The surface this binder covers is a broad one, where aliphatic and aromatic side chains from several loops and helices lie among charged residues and exposed backbone. It belongs to an NAD-dependent epimerase/dehydratase domain-containing protein from Hanseniaspora.

Target sequence: MSTEKKTVFLSGASGYIAQHTVKQLLDSGKFKVIGSVRSEEKGNSLAKNFNSPDLSFVYVKDISSETAFDEAFKQYGSEIDYVVHTASPVAFDVTDVNKDLIIPAKIGSTGIFKASVKYAPNLKHFVITSSSFAILDLLRENDHSLHLNEQSWNPITFEDSLKDAVQGYCYSKKIAEQTVWKLGKELNVQFGITAINPTYALGPQCFDSSVTSVLNVSCEFVNKLIHSKSDSEIDKSFVGPNIDVRDVARAHIEPLLNSEKFNGQRLLLSNGRFGAQSIVDILNEIPQLKGKIAVGTPHSDDDIQNRMSVINNEKTKELLGFEFISLEKSIKDTASQILKVEGKL

The starting design is a four-helix minibinder of 89 residues: NDEDEMIRELFDLAFKYIRSVRNGKDEEEQEELREKLIELLKKLIKKRRDDDDDDPYSIFFTILYHMLKNKDSAEELIRFFSIFFRMQI

Folding the sequences together gives this model.
């Protein structure tokens, strides 16, 4: 007699991180997944790719509405053991940063959290996909004296967020996460809460069929470098901390397997910093690309850690207990998949 | 597909615009490129609004549109692109 599979409600199932998370949930053999998508076409495509009896979809068109998840949770709430909130709403009526980015983020977190409290009586753990933008201070990213960890918050204020759209986006990530913590306390919830704060996520698409001429946001920079020329210039301003998408997916699942250990935790997912030259150097080790793509100034980013703020995420690594995939493997796996689909490998 | 082609064109135009502004010499070229970028962004935003789609590219188009309307500097645009590629959700 096998044990009964637990049910995960996962919002935003079509996303890059979300697809890897769904795959690992299904591959574990321990879970059924109810994924939300905004359209039937997206749901049908994912159903074909996953081809699993343990995966089903609900259609949630307007995820920026506070009641967006109420119907789904009324229908399925008694079956839900876990919620993984990955959806990131934006308003389509371009007016201003607050209405376009900040309000939808706050309402989106509020809606699914309240639906979970009201309609999911068996809920054991709520996981939110947050962002390193809720932690890191982008205005001080080149300040090596600044040390950040899982308890740090981006110091951006609402007033600062209205000054430009980039600051508005950073604030939208901060407020989406803070809303969950605030509601958990105010509503005195009995289920565990964990935030996942990924940095720059790299790695292959979950499916080869997802490799098109333009990729998801985080992998598109690598895609452009693969298709560059040997005399192409490299944007040296592109720097950041990295994490493999497969490690991000695993980090979403670990709290479901050990609610008590991860309750109240923010998991800052970083495997060190990179610069654009770091990626170019790795890509030039691939025989099919060497001599054909941008070369830049080899090794000029090898010391990037010494020029940037310090990310101290040792608590995250200890809690998770697994080693992160290297940047080298993330980049090579990303590139190999693209080359394979293009018939060049 | 048509959207992938429009996105590639957007990146190509954005790179050209940033280089032109950074070089600082041809204000007529800068304005022409900015206008082309704004027009292309309007088409992309309308396409997604009509399709009721809300993925990370929708956020990217919205932010870039605001930055171009405000005539943000080349350095601010470069910083946005570095942050944009870190937008997973």

All structures and outcomes here are computed predictions, unverified by experiment. Each candidate is built on the best design so far, the reference, and compared with it. Substituted residues are always the binder's, and the partners they contact are the target's.

We begin with Ile83→Val and Ile89→Met. Ile83, in helix 4, rests on the target's Phe133 and Leu138, and the terminal Ile89 on Ile17, Ser88 and Thr129. The pair is predicted to be neutral for binding and is not kept. Val83 retains both partners and adds Val166, while Met89 moves to Lys173, probably an even exchange of packing.

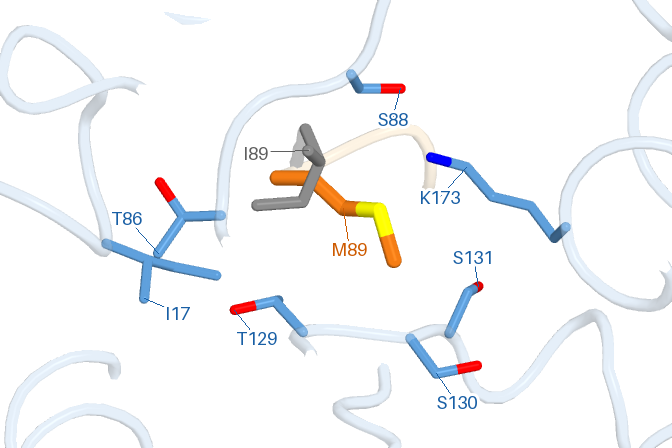
Ile89→Met near target Ile17, Thr129 and Lys173, with the old side chain gray, the new one orange and target residues blue. Only one of the repeated predictions is pictured each time, with dashes for its possible hydrogen bonds; a bond that most other predictions lack is treated as absent in the text.

Next come Asp52→Tyr, at a loop residue salt-bridged to Lys61, and Tyr57→Ile in helix 3, where the ring lies against Val214, Asn216 and Val217 and hydrogen-bonds to the Leu215 backbone. With these installed, the binder is expected to be inferior. Tyr52 meets Arg38 and Lys42 instead, and Ile57 touches Leu215 and Val217 without the hydrogen bond. The binder's Asp4 also loses contacts. Tyrosine's reach and hydroxyl may be what position 57 needs.

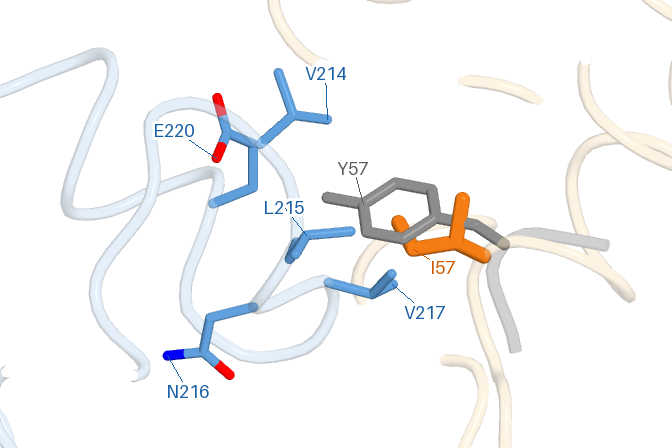
Tyr57→Ile beside target Val214, Leu215, Asn216 and Val217.

Pro56→Val alters a helix 3 contact with Val217, and Arg79→Trp a helix 4 residue with no steady partner. Computationally, this candidate binds comparably to the reference, which stands. Val56 still meets Val217 and Trp79 reaches Val166, a gain perhaps offset by the binder's His66 leaving target Val94.

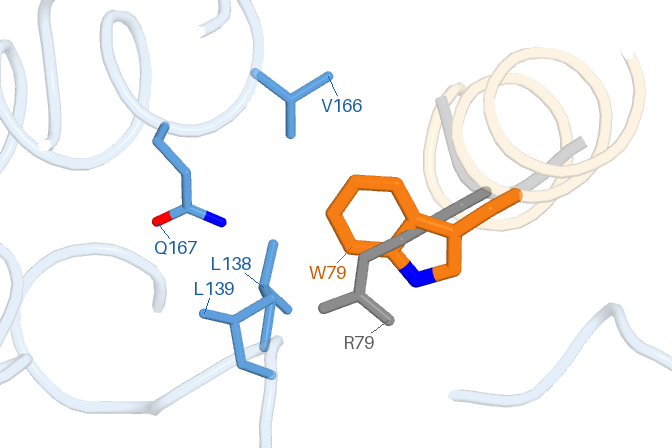
Arg79→Trp with target Leu138, Leu139 and Val166.

Asp54→Ala, Phe85→Leu and Gln88→Val arrive together. The loop residue Asp54 lies against Arg38, Phe85 in helix 4 contacts Glu220, Phe221 and Phe238, and Gln88 in the tail hydrogen-bonds to the Thr199 backbone. This variant is predicted to bind far less strongly. It cannot be placed reliably on the target, so contacts cannot tell us which substitution is responsible.

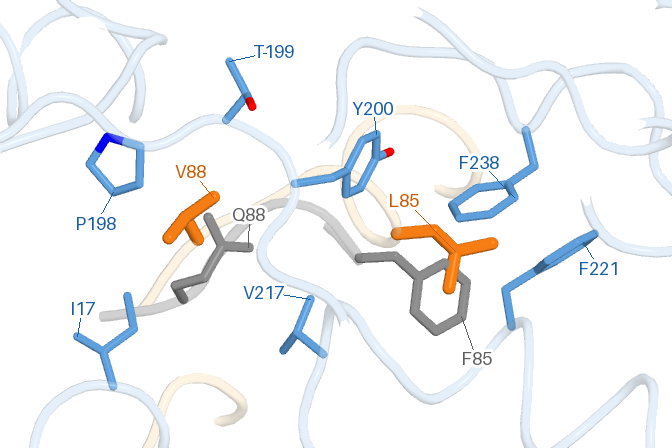
Gln88→Val and Phe85→Leu among target Thr199, Phe221 and Phe238.

Another candidate combines Ile59→Arg, Ser82→Lys and Phe84→Met. Ile59, in helix 3, sits against Val90 and Tyr169; in helix 4, Ser82 grazes Ser237 and Phe238, and Phe84 covers Val217. The modelled effect is to reduce binding sharply. Again no dependable pose emerges. A long, charged arginine in the hydrophobic site at 59 is a plausible but unproven cause.

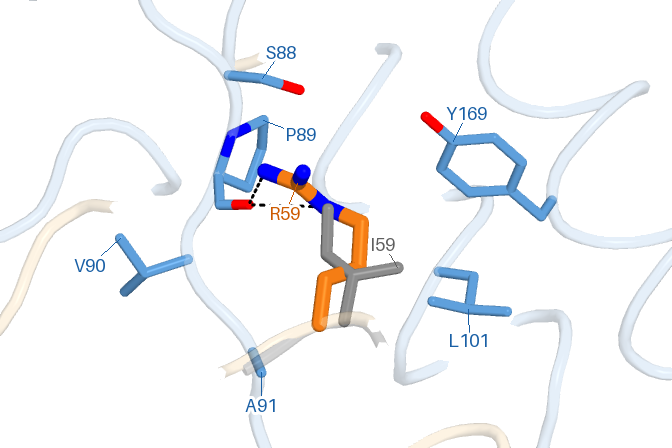
Ile59→Arg with target Val90, Ala91 and Tyr169.

Ile59→Phe revisits that contact with Val90 and Tyr169, alongside Ile78→Thr at a helix 4 position with no regular partner. Swapped into the reference, they impair predicted binding. Phe59 reaches Val94, Leu101 and Tyr169, and Thr78 touches Ser237. The binder shifts, gaining helix 1 contacts with target Lys224 but losing hydrogen bonds from its own Asp4. The ring may be too bulky for the original seating.

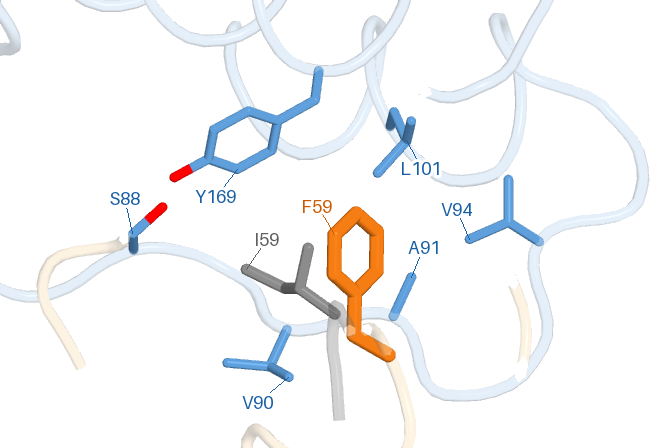
Ile59→Phe among target Val90, Val94, Leu101 and Tyr169.

Now take Asp4→Glu, Asp54→Glu and Ile83→Leu. Asp4, in helix 1, hydrogen-bonds along Thr212, Ser213 and Val214, Asp54 adjoins Arg38, and Ile83 meets Phe133 and Leu138. The set is predicted to be detrimental. Glu4 hydrogen-bonds only to Ser213, Glu54 scarcely reaches the target, and Leu83 trades Phe133 for Val166. Since charge is unchanged, side-chain length and shape are the likely issue.

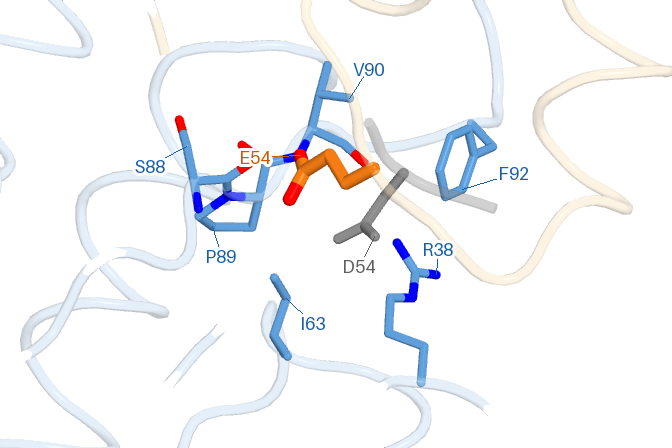
Asp54→Glu near target Arg38, Ile63 and Ser88.

Thr62→Gly and Tyr65→His both fall in helix 3, where Thr62 touches Asp100 and Tyr65 touches Val94. With both installed, the binder is expected to be superior, and it becomes the reference. Gly62 skims the target loop from Phe92 to Val94, and His65 hydrogen-bonds to Asp93. The pose shifts, letting the binder's Arg19 and Arg22 form salt bridges with Glu233 and Asp235. Less bulk against the loop may allow this reseating, though neither substitution can be credited alone.

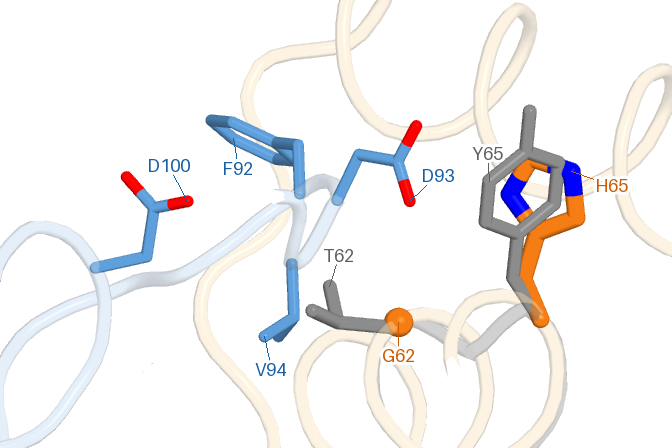
Thr62→Gly and Tyr65→His facing target Phe92, Asp93, Val94 and Asp100.

On this background come Asp53→Lys, at a loop residue just brushing Lys42, Val90 and Phe92, and Ser82→Arg, where the serine now has no steady partner. Computationally, the candidate binds more favorably than the reference and replaces it. Lys53 stays peripheral, while Arg82 lies against Ser237 and hydrogen-bonds to its backbone. Arginine's reach is the visible explanation, but the charge reversal at 53 could contribute.

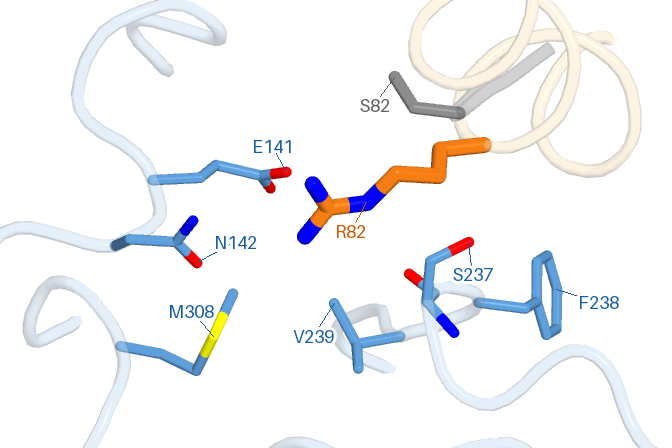
Ser82→Arg near target Glu141, Ser237 and Phe238.

Arg8→Met, Arg86→Pro and Gln88→Glu follow. Arg8, in helix 1, hydrogen-bonds to Ser213, and Gln88 to the Thr199 backbone; Arg86, in helix 4, contacts Phe133 and Tyr200 and pairs with Glu141. The variant is predicted to bind about as strongly and is set aside. Met8 and Glu88 make only glancing contact, whereas Pro86 meets Phe221 and Phe238. New packing, including the binder's Phe60 on Tyr169 and Val217, may compensate for the lost polar bonds.

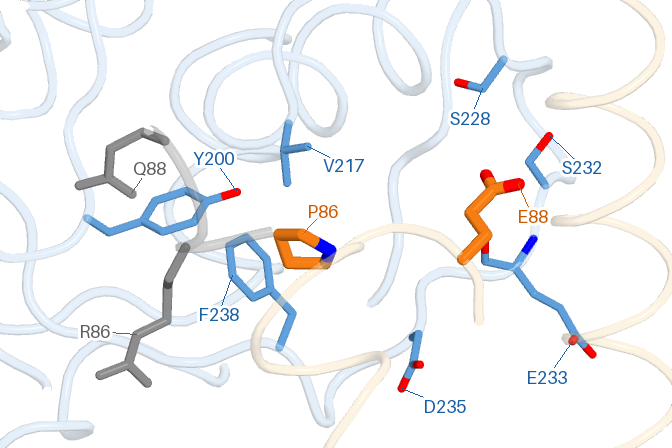
Arg86→Pro and Gln88→Glu with target Tyr200, Glu233 and Phe238, the old binder overlaid on the new pose.

The next set is Arg19→Lys, Arg49→Lys and Ile59→Thr. Arg19, in helix 1, now only grazes Glu233, and Arg49, in helix 2, leans on Phe92. Ile59 touches Ala91 and Tyr169, with a backbone-to-backbone hydrogen bond to Ala91. The predicted effect is to improve binding, and all three are carried forward. Lys19 forms a salt bridge with Glu233, Lys49 keeps Phe92, and Thr59 hydrogen-bonds to the Ala91 backbone. The binder's His66 gains a bond to the Val94 backbone as His65 loses Asp93. A compact side chain with a hydroxyl seems to suit this loop, although the salt bridge may matter as much.

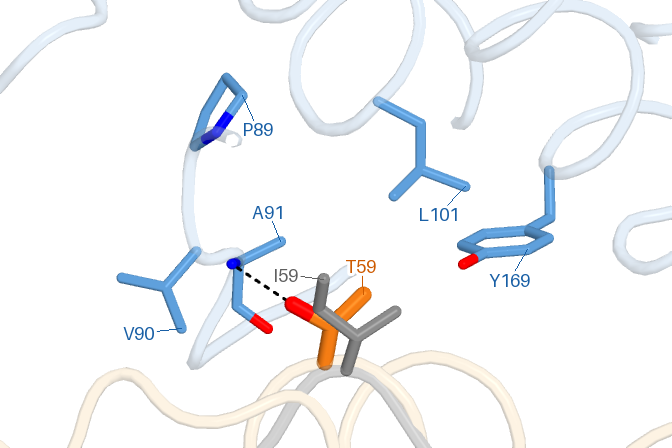
Ile59→Thr beside target Val90, Ala91 and Tyr169.

Phe85→Lys and Arg86→Tyr change neighbors. Phe85 contacts Glu220, Phe221 and Phe238; Arg86 lies on Phe133, Tyr200 and Phe238 and bonds to Glu141 and the Val239 backbone. Swapped in, they leave predicted binding much the same, so the reference stays. Lys85 contacts Tyr200, Phe221 and Phe238, and Tyr86 contacts Phe133, Thr199, Tyr200 and Pro241. Lysine's methylenes and tyrosine's ring probably keep this aromatic patch covered.

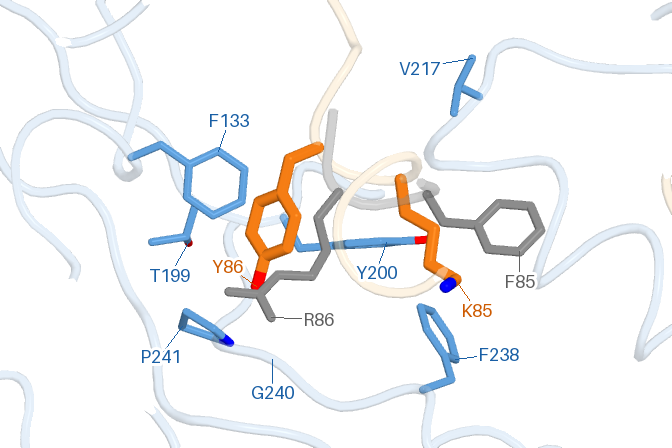
Arg86→Tyr and Phe85→Lys among target Phe133, Tyr200, Phe238 and Pro241.

Asp52→Leu replaces a residue now salt-bridged to Arg38, and Phe60→Gly a helix 3 residue without steady target contact. Applied to this binder, they are predicted to be neutral and are not adopted. Gly60 also lacks a partner, while Leu52 lies against Arg38 and Lys61 and its backbone hydrogen-bonds to Lys42, perhaps making up for the salt bridge.

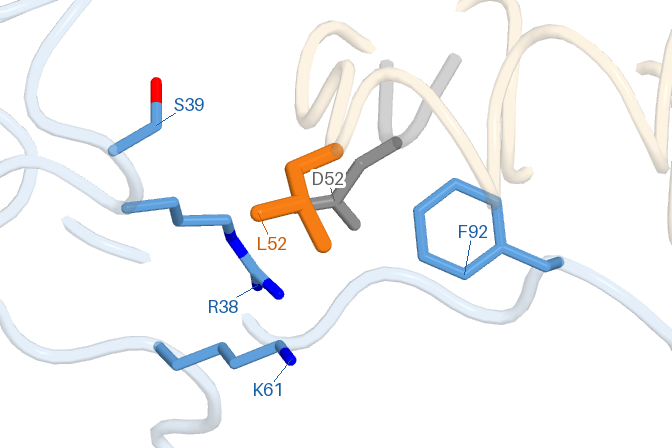
Asp52→Leu with target Arg38, Lys61 and Phe92.

Arg48→Lys changes a helix 2 contact with Phe92, and Ile89→Leu the terminus, which touches Thr129 and hydrogen-bonds through its backbone to Lys173. With these installed, the binder is expected to be far inferior. Lys48 keeps Phe92, Leu89 moves to Thr86 and Ala87, and the binder's Tyr57 and Arg86 lose some packing. These changes hardly explain so large a drop, especially as methionine also moved at 89 without evident cost.

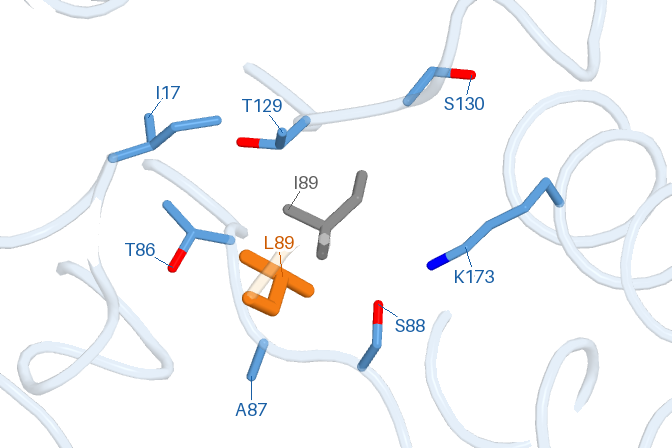
Ile89→Leu among target Thr86, Ala87, Thr129 and Lys173.

Then come Arg48→Phe, Gly62→Leu and Arg79→Lys. Arg48 rests on Phe92, Gly62 skims Ala91, Phe92 and Val94, and Arg79 now touches Leu139 and pairs with Asp164. Computationally, this candidate binds far less favorably. Phe48 and Leu62 make only marginal contact, Lys79 has no steady partner, and the binder's Thr59 loses its bond to Ala91. Leucine may push helix 3 off the target loop, though either arginine could also be missed.

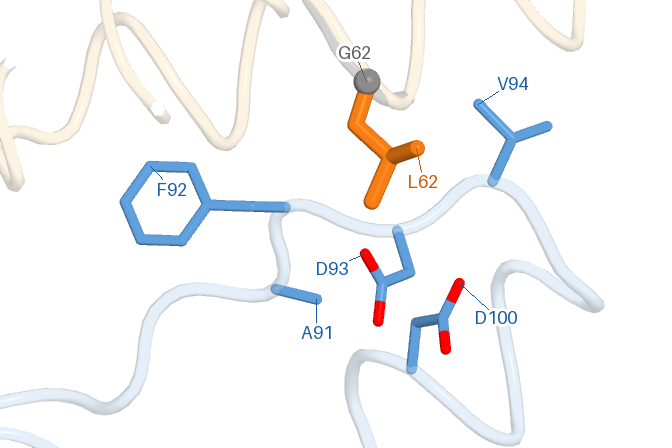
Gly62→Leu facing target Ala91, Asp93, Val94 and Asp100.

Phe15→Arg is combined with Arg86→Tyr and Gln88→Gly. Phe15, in helix 1, brushes Glu233, Arg86 spans the aromatic patch and Glu141, and Gln88 hydrogen-bonds to Ser218 and the Thr199 backbone. The variant is expected to bind about as strongly, leaving the reference unchanged. Arg15 sits near the like-charged Lys224, and Gly88 gives up the hydrogen bonds. Tyr86 again covers Phe133, Thr199, Tyr200 and Pro241, and added packing by the binder's Arg79 and Ile83 may balance the losses.

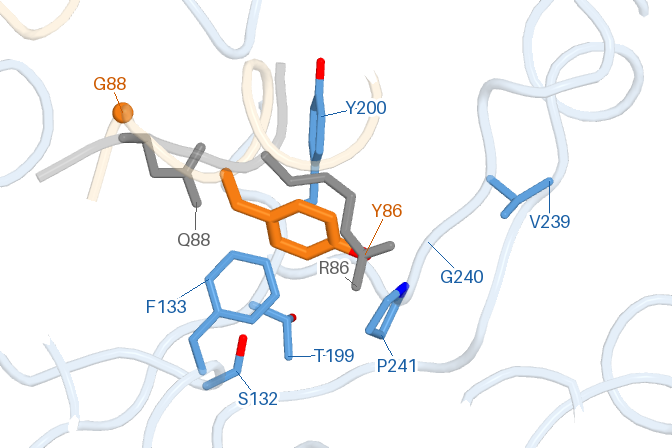
Arg86→Tyr and Gln88→Gly with target Phe133, Thr199, Tyr200 and Pro241.

Consider Phe11→Leu, Phe60→Pro and Arg86→Lys. Phe11, in helix 1, lies across Glu220 and Lys224, Phe60 has no steady partner, and Arg86 holds the aromatic patch, Glu141 and Val239. The modelled effect is to reduce binding greatly. Leu11 hardly reaches Lys224, Pro60 remains without a partner, and Lys86 touches Tyr200 and Phe221 without arginine's polar bonds. The binder's Asp54 also loses its salt bridge to Arg38. Because other substitutions at 60 and 86 are tolerated, a proline distorting helix 3 and the lost ring at 11 are reasonable suspects.

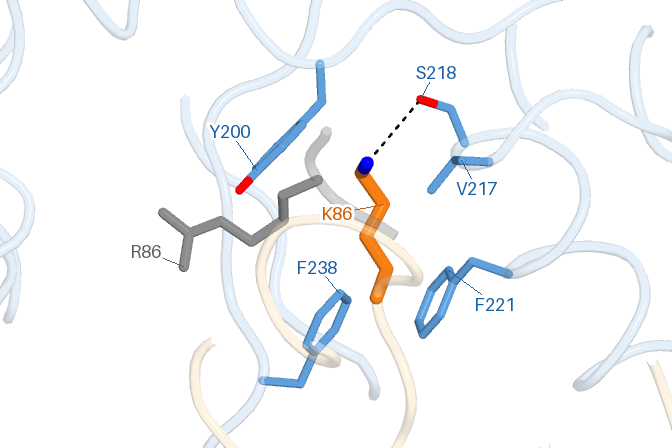
Arg86→Lys near target Tyr200, Phe221 and Phe238, the old binder overlaid on the new pose.

The best design overall carries Arg19→Lys, Arg49→Lys, Asp53→Lys, Ile59→Thr, Thr62→Gly, Tyr65→His and Ser82→Arg. It is predicted to bind far better than the start, with a confidently modelled interface.

Final sequence: NDEDEMIRELFDLAFKYIKSVRNGKDEEEQEELREKLIELLKKLIKKRKDDDKDDPYSTFFGILHHMLKNKDSAEELIRFFRIFFRMQI

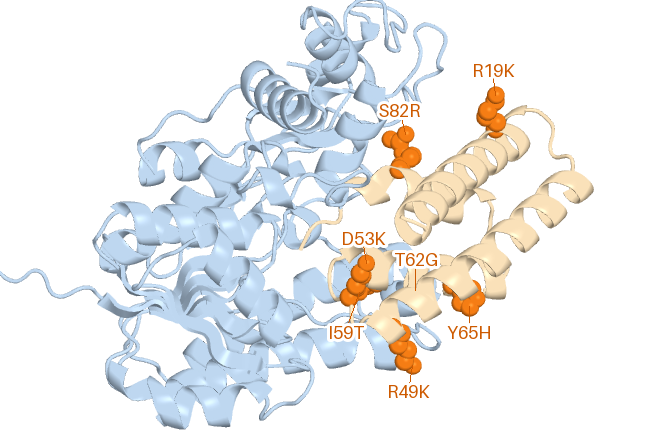
The final complex, with the target pale blue, the binder pale orange and side chains that differ from the start as orange spheres.

For this target, the predictions favor compact side chains facing its loop from Ala91 to Val94: threonine at binder position 59 and glycine at 62, with His66 bonding to the loop's backbone. They favor reach at the edges, where the binder's Lys19 meets Glu233 and Arg82 meets Ser237. The preferred design also keeps short acids at 4 and 54, tyrosine at 57, phenylalanine at 11, arginine at 48, and hydrophobic residues at 80, 83 and 84 against the target's Val166, Phe133 and Val217. Binder positions 85 and 86 accept several side chains that cover the aromatic patch, and 52 and 88 can vary.

The predictions argue against bulk at 59 or 62, proline at 60, and assuming that a conservative swap is harmless. Since every candidate combines substitutions, these preferences for individual positions remain inferences.